Engineer: The target is antibiotic biosynthesis monooxygenase from Bacteroidota.
Target sequence: MDIFVKTITENMENKYLLHGRLTAKPGHKEVLADILIQASQLVSTAKGCKLYTVSHDKDDANSVYVTEIWENKDDHDNSLKVEGVRELIMKAMPILDGQPTKGQELEILGGTGI
Starting antibody, HC then LC: VH: QVQLVQSGAELKKPGSSVKVSCKASGYTFTDYYMNWVKQAPGQGLEWIGRILPYDGDTHYNQDFKDKATLTVDKSTNTAYMELSSLRSEDTAVYYCARSSLGALADWGQGTLVTVSS VL: DIQMTQSPSTLSASVGDRVTITCKASENVKNLLSWYQQKPGKAPKLLIYGANRLQTGVPSRFSGSGSGTDFTLTISSLQPDDFATYYCGQDLSVPRTFGQGTKVEVK

Co-folded model of the target and the binder:
Amino acid sequence: MDIFVKTITENMENKYLLHGRLTAKPGHKEVLADILIQASQLVSTAKGCKLYTVSHDKDDANSVYVTEIWENKDDHDNSLKVEGVRELIMKAMPILDGQPTKGQELEILGGTGI
Amino acid sequence: QVQLVQSGAELKKPGSSVKVSCKASGYTFTDYYMNWVKQAPGQGLEWIGRILPYDGDTHYNQDFKDKATLTVDKSTNTAYMELSSLRSEDTAVYYCARSSLGALADWGQGTLVTVSS
Amino acid sequence: DIQMTQSPSTLSASVGDRVTITCKASENVKNLLSWYQQKPGKAPKLLIYGANRLQTGVPSRFSGSGSGTDFTLTISSLQPDDFATYYCGQDLSVPRTFGQGTKVEVK
Repeated sequence: MDIFVKTITENMENKYLLHGRLTAKPGHKEVLADILIQASQLVSTAKGCKLYTVSHDKDDANSVYVTEIWENKDDHDNSLKVEGVRELIMKAMPILDGQPTKGQELEILGGTGI
Repeated sequence: QVQLVQSGAELKKPGSSVKVSCKASGYTFTDYYMNWVKQAPGQGLEWIGRILPYDGDTHYNQDFKDKATLTVDKSTNTAYMELSSLRSEDTAVYYCARSSLGALADWGQGTLVTVSS
Repeated sequence: DIQMTQSPSTLSASVGDRVTITCKASENVKNLLSWYQQKPGKAPKLLIYGANRLQTGVPSRFSGSGSGTDFTLTISSLQPDDFATYYCGQDLSVPRTFGQGTKVEVK
């Protein structure tokens, strides 16, 4: 029993969730969203990517939200090496309004669809 | 404005090797994968591999792992592909191509390598 | 490896025709699909990337559609400059792979 429970616990490493907001300069929300959607498609090739969504709040004129789920943080960090991702980051930087807001880094404790 | 200029045609004997160059201009060389593609006479396109000049990160098609070696010279913005132990089936046009946004956006003019006894 | 199959292998058409070329992937490639044009003695030229995104400098008569495993290149009104061989290529996984090509020739 003890070994069985310990093995299950060790094999259920918490997945990594990142939720962030990126604010575009006025008039650039659709361009920013398109850049992030392109990034989501390229990142889908990355090891450990489980979810990458690009969303907006219809009451927020200039912000785009990204929710990502990864097998672990290292897989997320390595995703910056995916072909084309760095290029898209460089395209987004000049259209951001100020510094990006720090996103939430969360460990997933469980749930459905993950 | 992106330009990829390849070295000239090569006539080689079986068993020898060849090194094809691809000089890049009009973009930041270190930031984009350089790919190599084979096209045998009358045939389609076959991906050989790619190299990121920034850190030398390299990926090969398994069919070319023991045939091709990809390198770069960052000081001259030049990519190289060396083909070893040449055989007649290595006769082809070889292209360099720069990745952009996940696709092969810019291509060199091609280098014909002919292997005959 | 992901295999790419184009249809048809050869297509005869006249200037002004609507031309449709299809590409089927053996596995889901999402939208990571490119279309290339190649004329004899020339390097391939990128037309479409990300399934439906037009490369800079490519005429708007070219369009791409599809996702997953089934993709289409459309030329809305064929021009004399468009007689060439067309290739699809998947950009999802290593090794990058291409369709066998579709030759568009004068009817």
Every structure and effect discussed here is what a prediction model expects, not a measurement, and real binding may differ.
The first replacement is HC S100R, counting residues sequentially along each chain. What does the serine do?

Analyst: HC Ser100 sits in CDR-H3 and hydrogen-bonds to the target's Glu87. The replacement is predicted to destabilize the complex severely, so the starting antibody remains the working design. The model no longer settles on a reliable placement for the mutant, leaving no new contacts to read. Arginine's positive charge might seem welcome beside a glutamate, so its much greater size is the likelier problem.

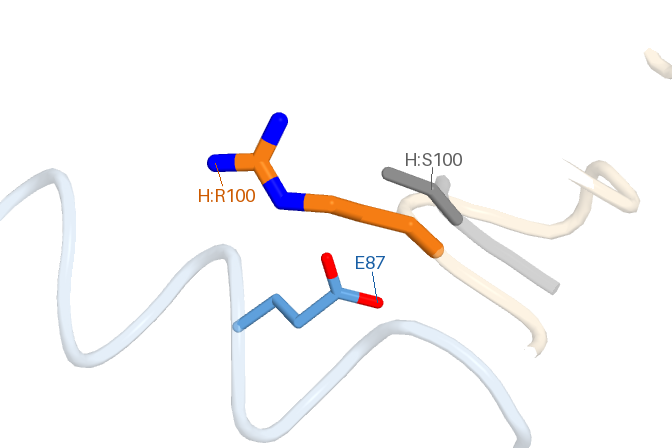
HC S100R beside the target's Glu87, with the old side chain in gray, the new one in orange and the target in blue. These views use one predicted model apiece and draw its polar contacts as dashes; the description keeps to bonds found in a majority of the models.

Engineer: Now the light chain: L92H, in CDR-L3. Leu92 packs against the target's Thr45. What does histidine do there?

Analyst: Predicted affinity is higher, and the mutant becomes the working design. His92 still packs against Thr45, while LC Lys30 gives up a hydrogen bond to the backbone of the target's Ser44. One contact kept and another lost don't explain a gain, so the reason stays open.

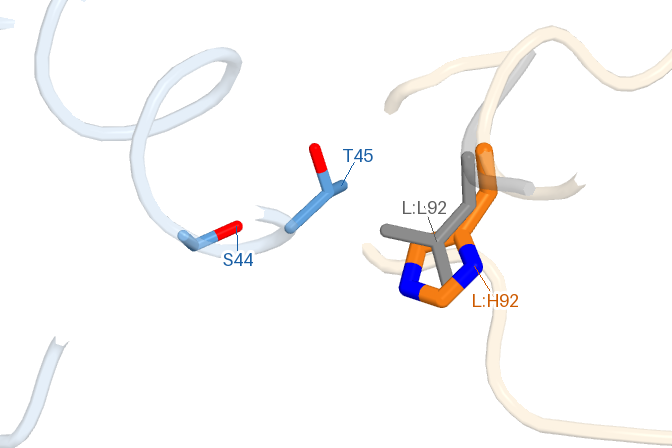
LC L92H near the target's Ser44 and Thr45.

Engineer: Take that same LC Lys30, in CDR-L1, and make it K30H. What is at stake?

Analyst: In the working design, Lys30 packs against the target's Ser44. The histidine mutant ranks lower, and Lys30 stays. His30 only grazes Ser44. Its side chain is shorter than lysine's, which may be why it covers the serine less well.

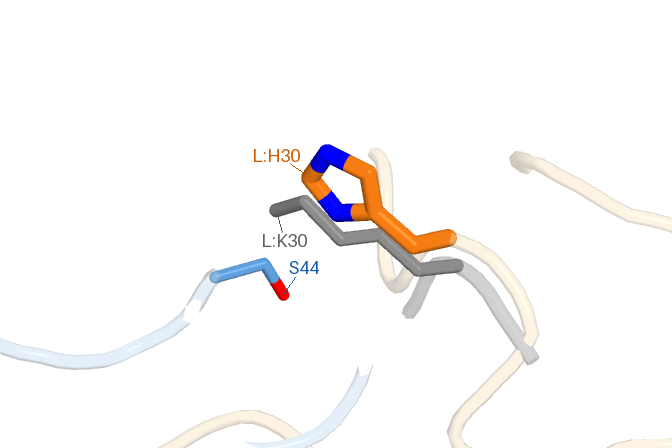
LC K30H at the target's Ser44.

Engineer: Back in CDR-H3, HC S99I swaps a small polar residue for a greasy one. What does Ser99 touch?

Analyst: It both hydrogen-bonds to and packs against the target's Glu83. The replacement is expected to reduce affinity greatly, so the working design is unchanged. No dependable arrangement of the two partners emerges for this mutant. Isoleucine's side chain cannot hydrogen-bond to the glutamate, and that is a plausible cause.

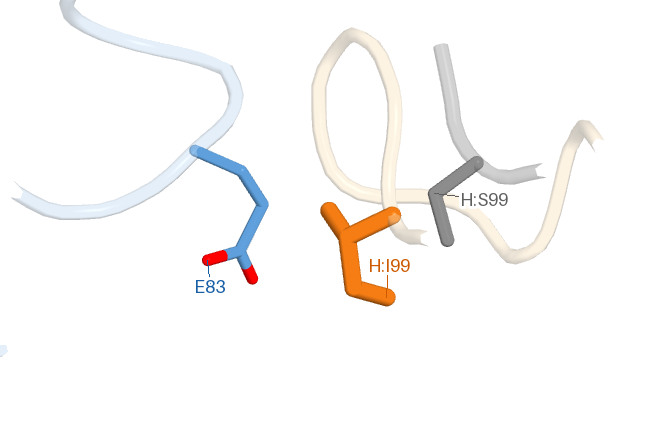
HC S99I facing the target's Glu83.

Engineer: HC Y32W exchanges one aromatic residue for another in CDR-H1. What does the tyrosine contribute?

Analyst: HC Tyr32 packs against the target's Glu87. With tryptophan, predicted affinity is far lower, and the tyrosine is kept. The model loses confidence in how the partners meet. Since both residues are aromatic, tryptophan's extra bulk may be what this spot cannot take.

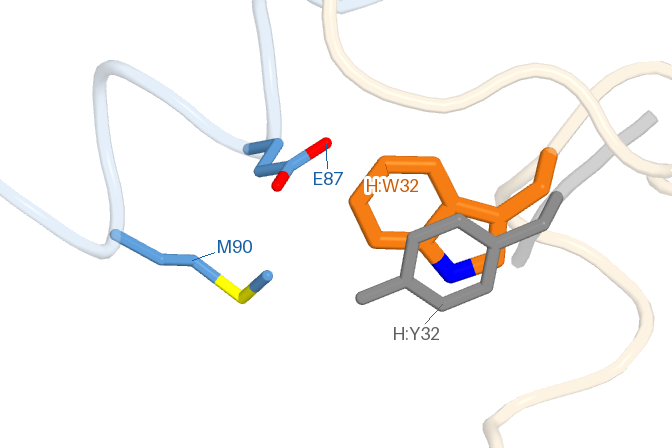
HC Y32W near the target's Glu87 and Met90.

Engineer: Here is a triple mutant, all in the light chain: L32H, H92N and R96N. What do the three original residues hold?

Analyst: Leu32, in CDR-L1, packs against the target's Gln41. In CDR-L3, His92 packs against Thr45, and Arg96 forms a salt bridge with Glu83. Together the replacements are predicted to destabilize the complex strongly, and the working design stands. The interface can't be read with any certainty. Losing Arg96's positive charge opposite Glu83 probably hurts, but the three effects can't be separated.

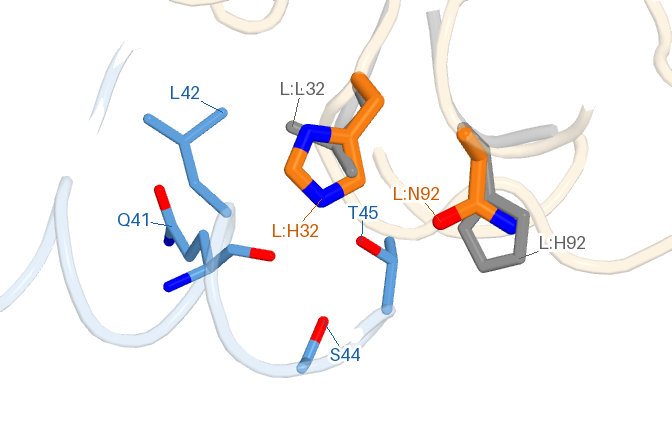
LC L32H and H92N, laid onto the earlier design's pose, near the target's Gln41, Leu42, Ser44 and Thr45.

Engineer: HC L101N puts a polar side chain in the middle of CDR-H3. What does Leu101 do before the change?

Analyst: It packs against the target's Glu87 and Leu88, and its backbone hydrogen-bonds to Glu87. The asparagine mutant ranks far lower, so Leu101 remains. Its binding arrangement is too uncertain to yield contacts. Asparagine is smaller and more polar, so it likely offers less nonpolar surface for packing on Leu88.

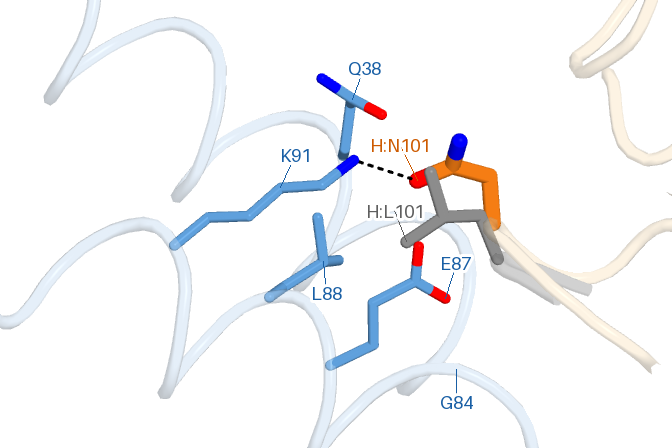
HC L101N near the target's Gln38, Gly84, Glu87, Leu88 and Lys91.

Engineer: Another triple spans both chains: HC Y32N, LC L32Y and LC H92N. What are they replacing?

Analyst: HC Tyr32 packs against the target's Glu87, LC Leu32 against Gln41 and LC His92 against Thr45. The combination is expected to reduce affinity sharply, and nothing is carried forward. Again the model gives no trustworthy interface. Asparagine removes an aromatic surface at both HC 32 and LC 92, a likely cost, though no single replacement can be blamed.

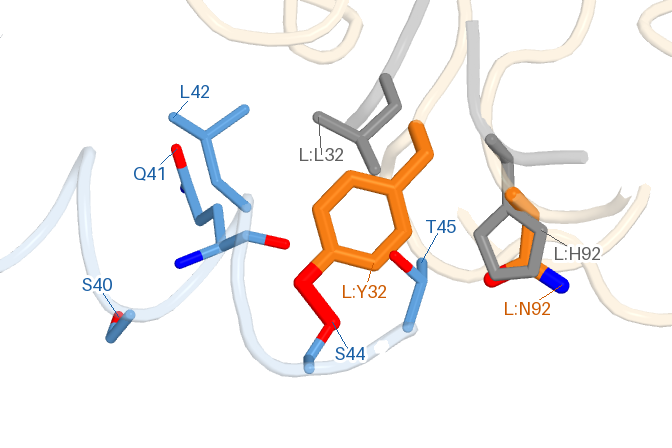
LC L32Y and H92N near the target's Ser40, Gln41, Leu42, Ser44 and Thr45.

Engineer: Two replacements in CDR-H2 come as a pair: HC L52D and Y54L. What do Leu52 and Tyr54 touch?

Analyst: Neither has a lasting contact with the target. The double mutant is predicted to stabilize the complex and becomes the working design. Asp52 forms salt bridges with the target's Lys81 and Arg86, and Leu54 packs against Arg86. Nearby, the HC Thr30 backbone hydrogen-bonds to Arg86, the Tyr33 side chain hydrogen-bonds to the backbone of Lys81, and Asp55 gains a salt bridge with Lys81. A negative charge facing two positive ones is the likely driver, although the pair was never split.

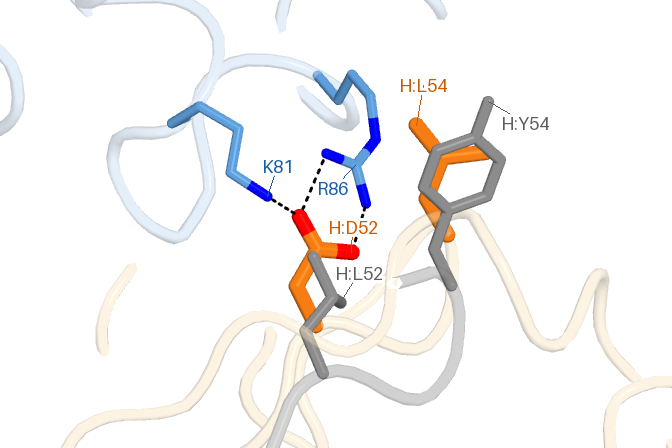
HC L52D and Y54L near the target's Lys81 and Arg86.

Engineer: HC G102Q gives a glycine in CDR-H3 a long polar side chain. Does Gly102 touch anything?

Analyst: It only brushes the target's Leu42. Despite the added reach, predicted affinity is lower, and Gly102 is retained. Gln102 packs against Leu42 and Glu83 and hydrogen-bonds to the backbone of Glu83. These extra contacts don't explain the drop; they show that more contacts need not mean a better design.

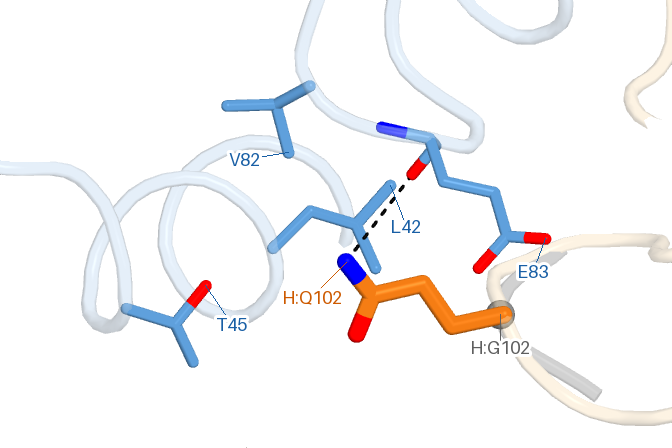
HC G102Q near the target's Leu42, Thr45, Val82 and Glu83.

Engineer: Next, three heavy-chain replacements arrive together: D31W, R50N and L101Y. What is being traded away?

Analyst: Asp31, in CDR-H1, lightly touches the target's Arg86 and Glu87. Arg50, in CDR-H2, packs against Glu83 and forms a salt bridge with it. Leu101 packs on Glu87 and Leu88, with its backbone hydrogen-bonded to Glu87. The triple mutant ranks higher and is the new working design. Trp31 now packs against Met90, and Asn50 keeps a hydrogen bond to Glu83. Tyr101 packs against Gln38, Leu88 and Lys91, hydrogen-bonds to Lys91, and retains the backbone bond to Glu87. The larger aromatic side chains probably add packing surface, but the gain belongs to the set.

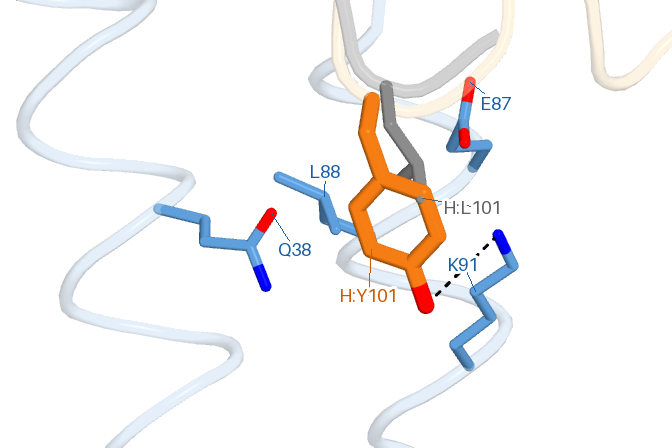
HC L101Y near the target's Gln38, Glu87, Leu88 and Lys91.

Engineer: HC W31D with N50M restores the aspartate at 31 and tries methionine at 50. What would be given up?

Analyst: Trp31's packing against the target's Met90 and Asn50's hydrogen bond to Glu83. The double mutant is expected to reduce affinity, so Trp31 and Asn50 stay. Asp31 merely skims Arg86, Glu87 and Met90. Met50 packs against Glu83, and HC Asn35 loses its hydrogen bond to that same glutamate. Methionine cannot replace asparagine's hydrogen bond, a probable part of the loss, with the share of each replacement unknown.

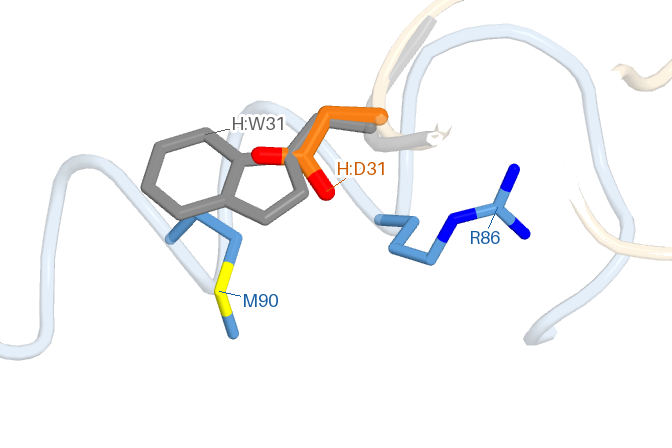
HC W31D near the target's Arg86 and Met90.

Engineer: What about HC D57Q, HC S100H and LC L32Q together?

Analyst: HC Asp57, in CDR-H2, packs against the target's Lys81 and forms a salt bridge with it. HC Ser100 hydrogen-bonds to Glu87, and LC Leu32 packs against Gln41. The triple mutant is predicted to destabilize the complex badly, and the working design holds. No contacts can be assigned with confidence. Glutamine is neutral, so losing the charge pairing with Lys81 is one likely contributor among three.

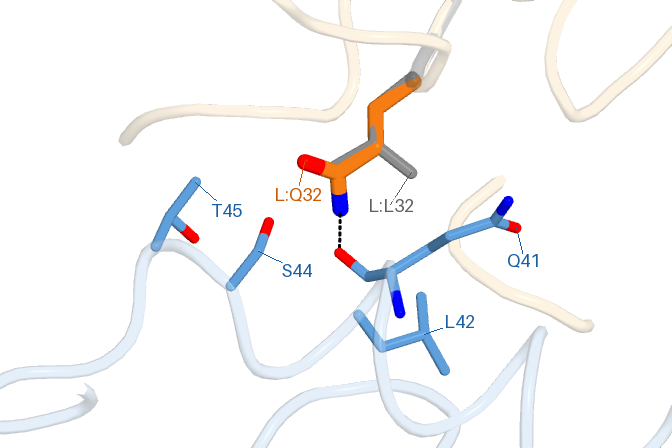
LC L32Q near the target's Gln41, Leu42, Ser44 and Thr45.

Engineer: HC S100H also appears with LC K30I and LC N31R. What do those positions contribute?

Analyst: HC Ser100 hydrogen-bonds to the target's Glu87, LC Lys30 packs against Ser44, and LC Asn31 hydrogen-bonds to and packs against Gln41. This mutant ranks lower, leaving the working design as it is. All three contacts fade: His100 grazes Glu87 and Lys91, Ile30 grazes Gln41 and Ser44, and Arg31 grazes Gln41. The bulkier residues at HC 100 and LC 31 may fit less closely, but the replacements can't be ranked against one another.

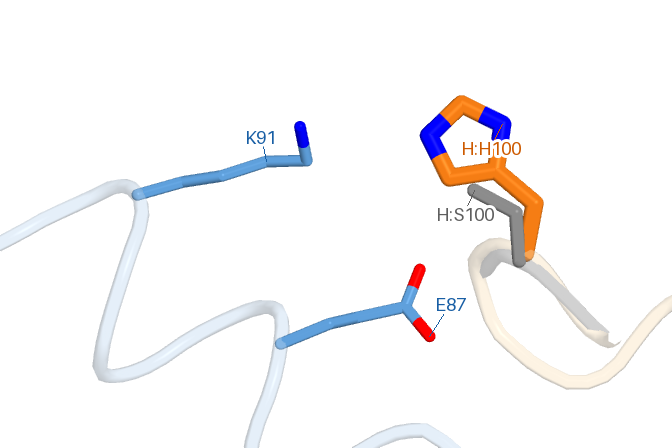
HC S100H near the target's Glu87 and Lys91.

Engineer: And LC L32F, R53K and R96L?

Analyst: Leu32 packs against the target's Gln41. Arg53, in CDR-L2, forms a salt bridge with Asp34 and packs against Gln38, while Arg96 forms a salt bridge with Glu83. Predicted affinity is much lower, and all three original residues stay. The partners' placement is unreliable. R53K preserves the positive charge but R96L removes one, so the lost pairing with Glu83 is a likely contributor, not a proven one.

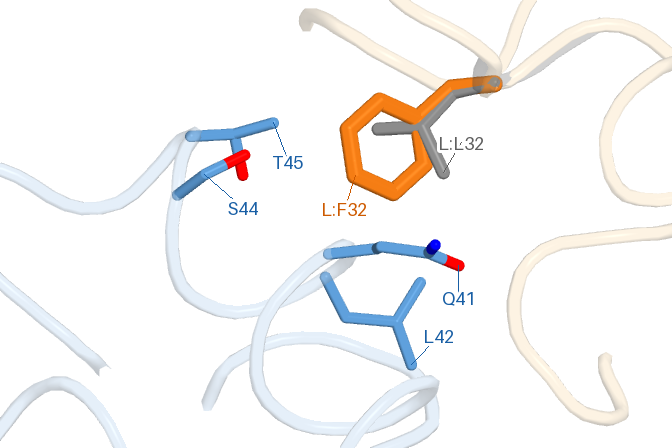
LC L32F, laid onto the earlier design's pose, near the target's Gln41, Leu42, Ser44 and Thr45.

Engineer: Which design is best overall, and what does it carry?

Analyst: The one holding LC L92H and HC L52D, Y54L, D31W, R50N and L101Y. It ranks far higher than the starting antibody, and its modelled interface is confident.
Best design, HC then LC: VH: QVQLVQSGAELKKPGSSVKVSCKASGYTFTWYYMNWVKQAPGQGLEWIGNIDPLDGDTHYNQDFKDKATLTVDKSTNTAYMELSSLRSEDTAVYYCARSSYGALADWGQGTLVTVSS VL: DIQMTQSPSTLSASVGDRVTITCKASENVKNLLSWYQQKPGKAPKLLIYGANRLQTGVPSRFSGSGSGTDFTLTISSLQPDDFATYYCGQDHSVPRTFGQGTKVEVK

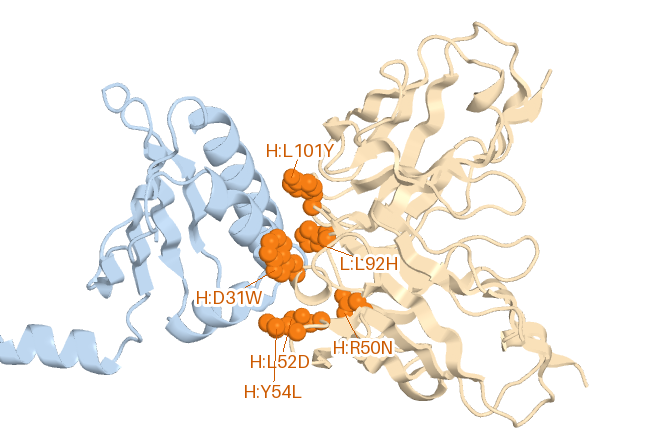
The whole final complex, with the target in pale blue, the binder in pale orange and the side chains that differ from the start as orange spheres.

Engineer: What does this target want from a binder?

Analyst: The predictions favor matching its charges. Lys81 and Arg86 call for acidic side chains, supplied by HC Asp52, Asp55 and Asp57. Glu83 and Asp34 suit LC Arg96 and Arg53, and every mutant that changes either arginine does far worse, though always alongside other replacements.

Around Glu83 and Glu87, the heavy chain needs close-fitting residues. Small, polar Ser99 and Ser100 are favored: isoleucine at 99 and arginine at 100 each fail alone, and histidine at 100 appears only in losing combinations. HC 32 favors tyrosine over tryptophan, and asparagine fares no better within a triple. HC 50 can be asparagine, hydrogen-bonded to Glu83. HC 101 wants a sizeable side chain that can pack on Leu88: leucine serves, tyrosine belongs to a winning set, and asparagine fails. Tryptophan at HC 31, over Met90, has only combined evidence behind it.

On the light chain, keep Leu32 against Gln41, since histidine, tyrosine, glutamine and phenylalanine all sit in failed combinations. Lys30 is favored over histidine at Ser44, and His92 over leucine at Thr45. Avoid bulk at the two serines, avoid dropping a charge that already has its partner, and don't count contacts as proof: Gln102 gains several and still ranks lower than glycine.